Biochemist: The target is large ribosomal subunit protein mL49 from Microascaceae: MRLFRLAQTLPTRLPNLPIRLYATESLTIPSSTTTATSSAATSATTTSTPYLVSRTKSNRLPVYLRIQAGGSKRTTLIRRIDGDALALKADVQEALGVDKADVSLNPVTGHVVVKGSHVPSITEWLKTKGF

The starting nanobody, numbered sequentially, is: QVQLQESGGGLVQPGGSLRLSCAASGTDISTGVFGWYRQAPGKERELVASIYTEGGTNYAESVEGRFTISRDNVKNTLYLQMNSLKPEDTAMYYCRDNFKKSWGQGTQVTVSS

Computed backbone of the complex, before any changes:
Amino acid sequence: MRLFRLAQTLPTRLPNLPIRLYATESLTIPSSTTTATSSAATSATTTSTPYLVSRTKSNRLPVYLRIQAGGSKRTTLIRRIDGDALALKADVQEALGVDKADVSLNPVTGHVVVKGSHVPSITEWLKTKGF
Amino acid sequence: QVQLQESGGGLVQPGGSLRLSCAASGTDISTGVFGWYRQAPGKERELVASIYTEGGTNYAESVEGRFTISRDNVKNTLYLQMNSLKPEDTAMYYCRDNFKKSWGQGTQVTVSS
């Protein structure tokens, strides 16, 4: 069944037409009854965020705990960030509810660094973003 | 359709205790990051406490040692135990699902002046 590929690639040709589209607020969704969840189209590029976090070759999210200062300092790193890493930093801060001083972006490595041990929380949050 | 409903607020004397509850539906309290926030009149909403996916917690400095966040995964309910209440703890208290950016409607806590 390869029929699906034909119709959907670009529902947005140029023109649209029916002018009489009355704003029944039911149009909050573009009346597409499509399986919004048909995620899939295997198109990996249509993300809803201005950043991308790529999984490793082992298919894991690149979130790591770093322990320093003889074990007394713990930070969590997010690696493999493309796009707007400052937006990722802000979104991570909000998702964890931490102070802005506890989240930073390392300008040399491009990693987002979070004070504390947050690997499970950040990993689950990235999954909710579709990464 | 995350719904968060707080309860347990009220009027209490300084030094007293209250336990706030936040019943959640449309979200799983065990797998996200959830928090309690408060807003006093004329002030910005501030974080009080967070509970993380792995069970770790974080507290605002002004409440550390006095407040305890916890959750009951069976009842899908978040809690805030507030002890040694002070007049400056007077505020509207809100629970939040941080991943879904959803707020409850709030419960008022008033520590008698």

Every structure and outcome here comes from computation, not from measured binding.

The first step is S50M with F99G. What do the old residues touch?

Structural biologist: Binder S50 in CDR2 grazes target L96 and G97, while F99 in CDR3 lies against target A95, S121, E124 and W125. The result is a large predicted loss, with no reliable pose. Glycine probably leaves that helical surface uncovered, though methionine could also be responsible.

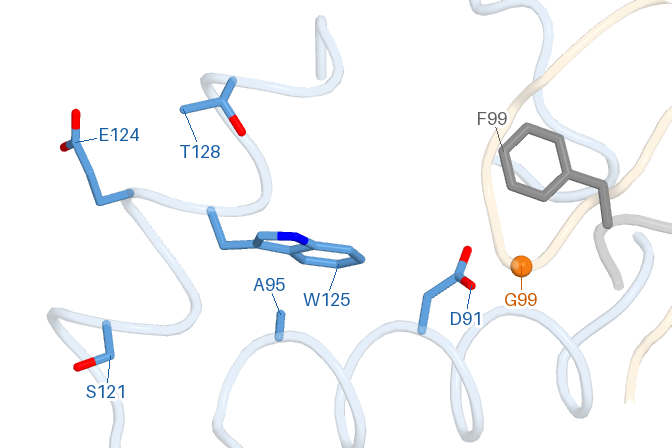
F99G near target A95, S121, E124 and W125, with the old side chain gray, the new one orange and target residues blue. The close-ups each come from a single predicted structure, whose polar contacts are dashed; the discussion ignores those that don't recur across predictions.

Biochemist: What about Y52F with K101E?

Structural biologist: Y52 in CDR2 touches target L96 and H118 and hydrogen-bonds to the L96 backbone. K101 in CDR3 pairs with target E94 but sits near target K129. This brings a predicted gain and becomes the best design so far. F52 adds target V98 to its contacts, E101 forms a salt bridge with K129, and binder S50 now hydrogen-bonds to the target's L96 and G97 backbone. Relieved charge repulsion and better nonpolar packing may both contribute.

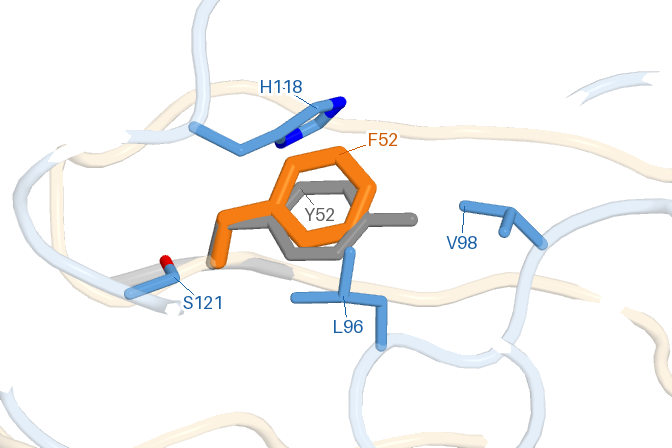
Y52F near target L96, V98 and H118, with the old binder overlaid on the new pose.

Biochemist: Building on that, V33F and S50V?

Structural biologist: V33 in CDR1 rests on target L96, and S50 makes those backbone bonds. The predicted loss is large, and no pose is trustworthy. Valine lacks serine's hydroxyl, and phenylalanine may be too bulky.

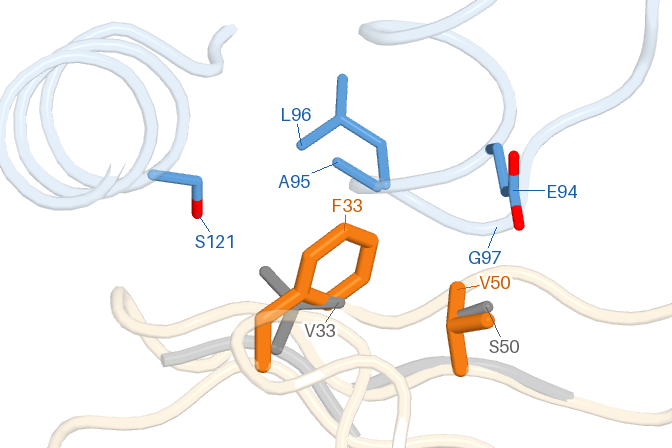
V33F and S50V overlaid on the earlier pose, near target L96 and G97.

Biochemist: How do T53P and E54N fare?

Structural biologist: Both CDR2 residues touch target P120 and hydrogen-bond to S121, with T53 using backbone and side chain. A large predicted loss follows. P53 merely rests on S121, and N54 bonds to the target's S117 backbone instead. Proline has no backbone NH and restricts the loop, which may help explain the missing S121 bonds.

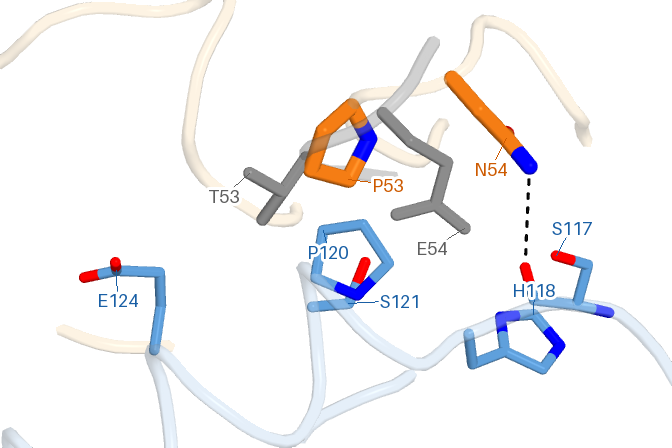
T53P and E54N near target S117, P120 and S121.

Biochemist: And R96K with E101W?

Structural biologist: These CDR3 residues make salt bridges, binder R96 with target E94 and E101 with target K129. It is a predicted loss. K96 finds no lasting contact, W101 leans on E94, and the pose shifts, breaking binder S50's backbone bonds and framework L47's contact with target G97. The two bridges may help hold the nanobody's orientation.

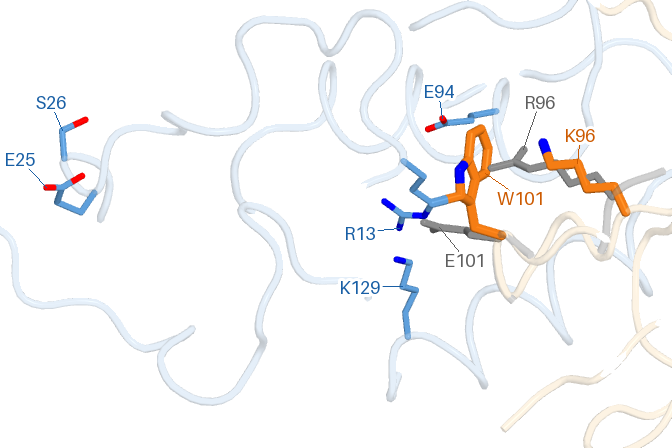
R96K and E101W near target E94 and K129.

Biochemist: What happens with R96Q and F99L?

Structural biologist: Binder R96 pairs with target E94, and F99 covers target S121, E124 and W125. The step gives a large predicted loss and no dependable pose. Glutamine lacks the charge and leucine the flat ring, and either could matter.

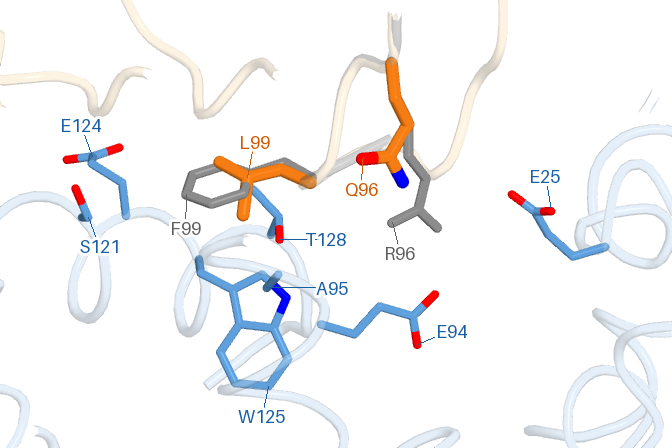
R96Q and F99L overlaid on the earlier pose, near target E94, E124 and W125.

Biochemist: Next, T53R and E54L?

Structural biologist: The originals grip target P120 and S121. Replacing them brings a large predicted loss, leaving the pose unresolved. Leucine cannot make glutamate's hydrogen bond, and arginine may fit poorly against the start of that helix.

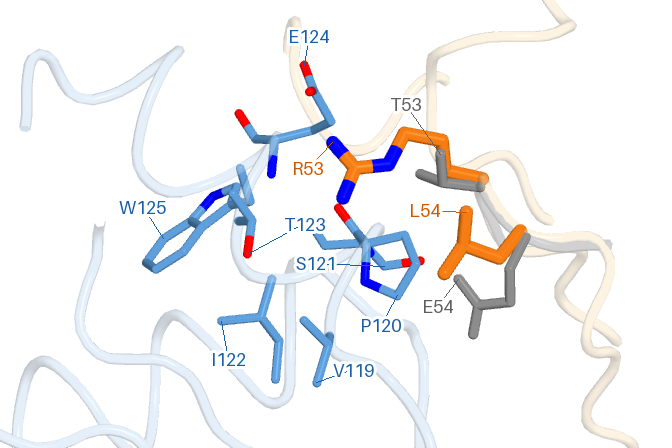
T53R and E54L overlaid on the earlier pose, near target P120, S121 and E124.

Biochemist: What of F52M with R96E?

Structural biologist: F52 nestles among target L96, V98 and H118, and binder R96 bridges to target E94. The predicted loss is large, with no credible placement. Glutamate would probably repel E94, so this says little about methionine alone.

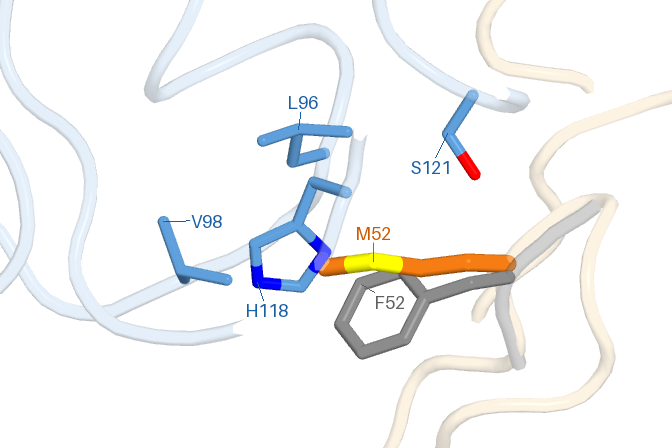
F52M overlaid on the earlier pose, near target L96, V98 and H118.

Biochemist: Suppose the replacements are S50T and R96L?

Structural biologist: S50 bonds to the target's L96 and G97 backbone, while binder R96 holds target E94. A predicted loss results. T50 only brushes target L96, and the new leucine has no stable partner. As the pose moves, binder L47 and N58 leave target G97, and binder E101 leaves target K129. Threonine's extra methyl or the missing charge could be the cause.

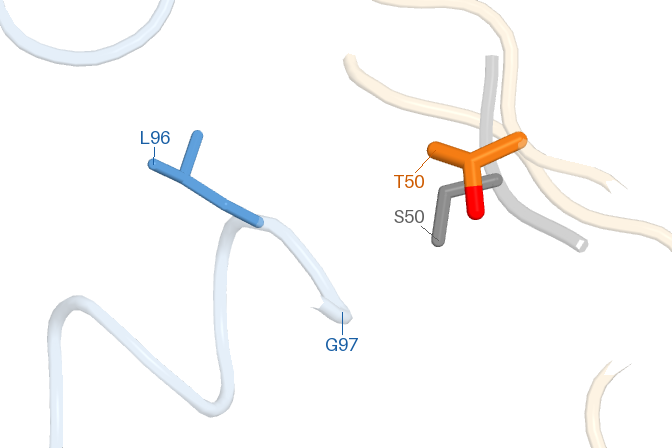
S50T near target L96 and G97.

Biochemist: How about F52I and F99T?

Structural biologist: One ring covers target L96, V98 and H118, the other target S121, E124 and W125. Removing both means a large predicted loss, without a reliable pose. Short, branched side chains probably cannot span the same surfaces.

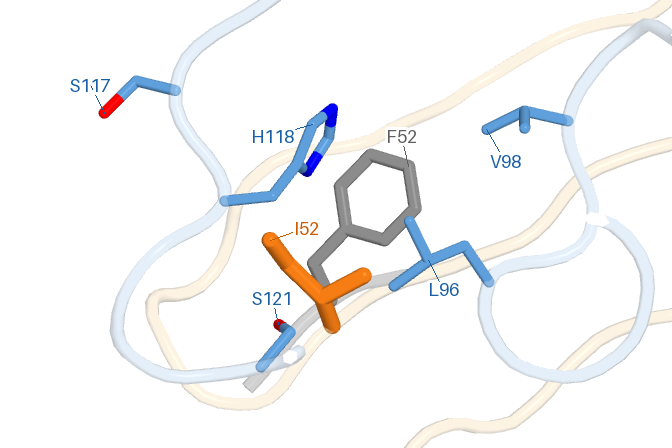
F52I overlaid on the earlier pose, near target L96, V98 and H118.

Biochemist: And N58G with F99Y?

Structural biologist: N58 in CDR2 bonds to the target's G97 backbone and touches target V98, while F99 lies against target S121, E124 and W125. This is a large predicted loss, with no convincing pose. Tyrosine's hydroxyl may be hard to accommodate, or glycine may loosen CDR2.

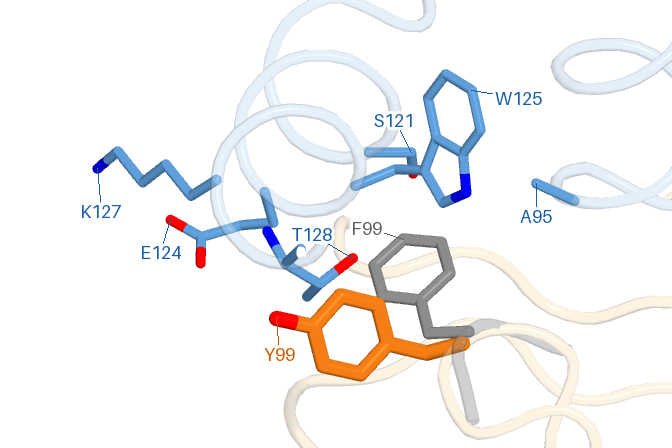
F99Y overlaid on the earlier pose, near target S121, E124 and W125.

Biochemist: What do T53K and N98M do?

Structural biologist: T53 contacts target P120 and S121, and binder N98 in CDR3 hydrogen-bonds to the target's E94 and A95 backbone. They give a large predicted loss, and the placement is uncertain. Methionine cannot reproduce the amide's bonds, and lysine may be too long or too polar here.

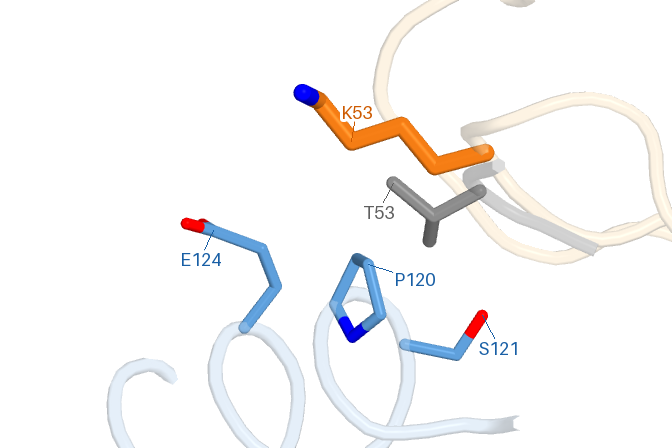
T53K overlaid on the earlier pose, near target P120, S121 and E124.

Biochemist: Then N58Y with F99V?

Structural biologist: N58 meets target G97 and V98, and F99 meets target S121, E124 and W125. The predicted loss is large. Y58 touches target V98 and D99 and bonds to the latter's backbone, binder V99 touches target E124, W125 and T128, and binder V33 reaches target S121. These contacts do not readily explain the result, though valine offers less surface than a ring.

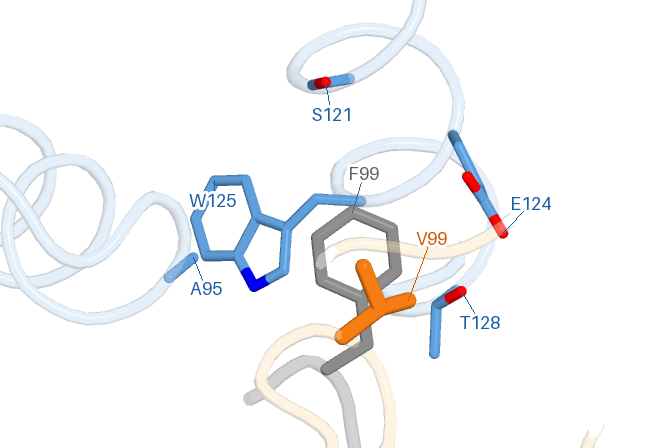
F99V near target E124, W125 and T128.

Biochemist: How does F52L with N58T compare?

Structural biologist: F52 sits against target L96, V98 and H118, and N58 against target G97 and V98. The step comes out as a large predicted loss. L52 only skims target L96, H118 and S121, and T58 hardly reaches G97, suggesting looser packing along this loop.

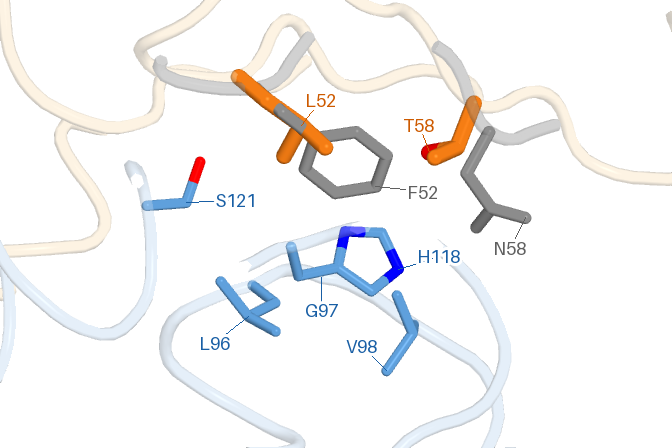
F52L and N58T near target L96, G97, V98 and H118.

Biochemist: And N58V with F99Y?

Structural biologist: Again, N58 bonds to target G97, and F99 covers target S121, E124 and W125. A large predicted loss leaves no trustworthy pose. Tyrosine's recurrence casts suspicion on its hydroxyl, but position 58 changes both times too.

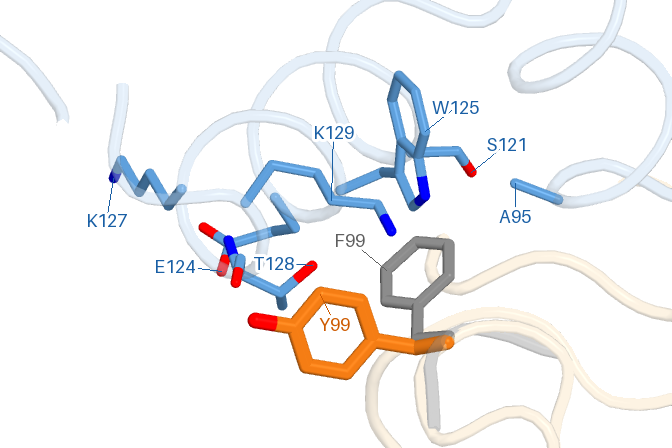
F99Y overlaid on the earlier pose, near target S121, E124 and W125.

Biochemist: What about T53I with N58S?

Structural biologist: T53 touches target P120 and hydrogen-bonds to S121, while N58 bonds to target G97 and touches V98. This yields a predicted gain, making it the best design so far. I53 keeps the backbone bond to S121 and extends its packing to target E124, whereas S58 only grazes G97 and V98. Isoleucine's larger nonpolar surface is a plausible reason, though neither replacement appears alone. Threonine's hydroxyl and asparagine's bond both seem dispensable in this pairing.

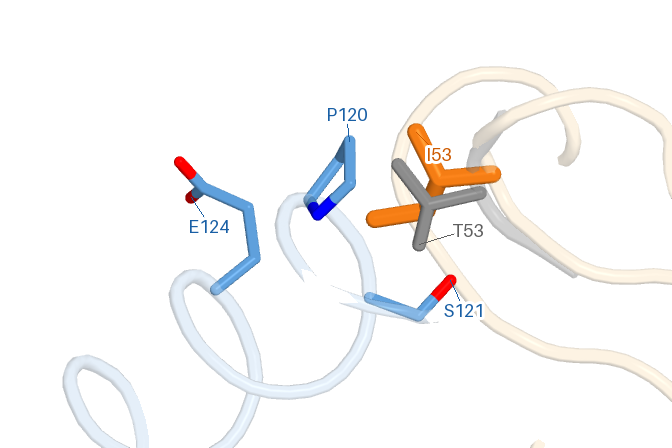
T53I near target P120, S121 and E124.

Biochemist: From there, I53G and E54S?

Structural biologist: I53 covers target P120, S121 and E124, and E54 now hydrogen-bonds to target H118 and S121. The outcome is a large predicted loss. G53 scarcely touches S121, and S54 has no persistent contact, probably because both are too short.

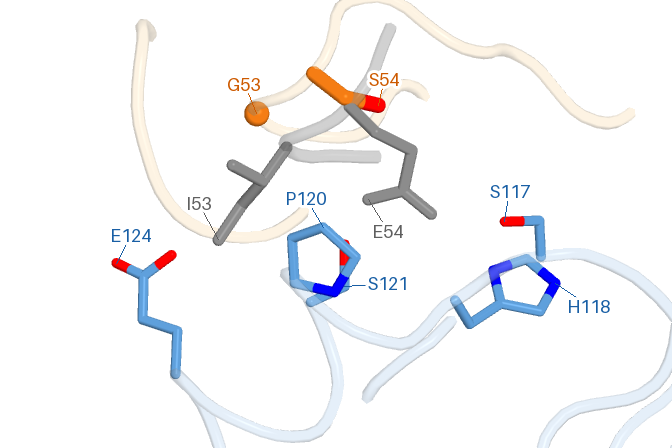
I53G and E54S near target H118, P120, S121 and E124.

Biochemist: And V33L with E54L?

Structural biologist: V33 rests on target L96, and E54 bonds to target H118 and S121. Here the predicted loss is large, with no dependable pose. Leucine removes those hydrogen bonds at 54 and may crowd the interface at 33.

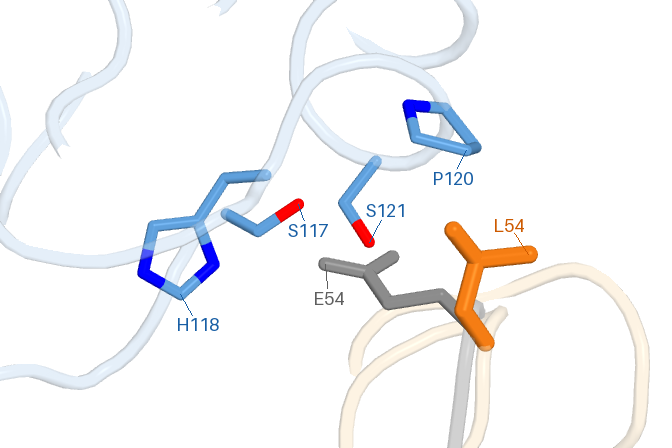
E54L overlaid on the earlier pose, near target H118, P120 and S121.

Biochemist: Which design is best overall?

Structural biologist: The one carrying Y52F, T53I, N58S and K101E, a large predicted gain over the start, with a confidently modelled interface: QVQLQESGGGLVQPGGSLRLSCAASGTDISTGVFGWYRQAPGKERELVASIFIEGGTSYAESVEGRFTISRDNVKNTLYLQMNSLKPEDTAMYYCRDNFKESWGQGTQVTVSS

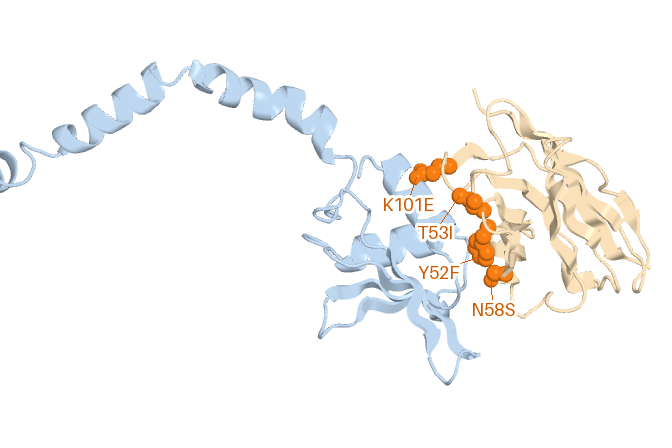
The final complex, with the target pale blue, the binder pale orange and the side chains that differ from the start as orange spheres.

Biochemist: So what does this target want from a binder?

Structural biologist: The predictions favor phenylalanine at binder position 52, against target L96, V98 and H118, and at 99, against target S121, E124 and W125. They favor compact nonpolar residues alongside: binder V33 on target L96, L47 on target G97 and V98, and I53 on target P120, S121 and E124.

Polar anchors complete the fit. Binder S50 and N98 bond to the target's backbone from A95 to G97, and binder E54 bonds to target H118 and S121. Binder R96 and E101 supply opposite charges for target E94 and K129. Serine is acceptable at 58 despite little contact.

Because replacements come in pairs, individual blame stays uncertain. Still, the predictions argue against replacing either phenylalanine, enlarging 33 or 50, putting proline, glycine or a long basic residue at 53, or giving up binder E54, R96 or N98.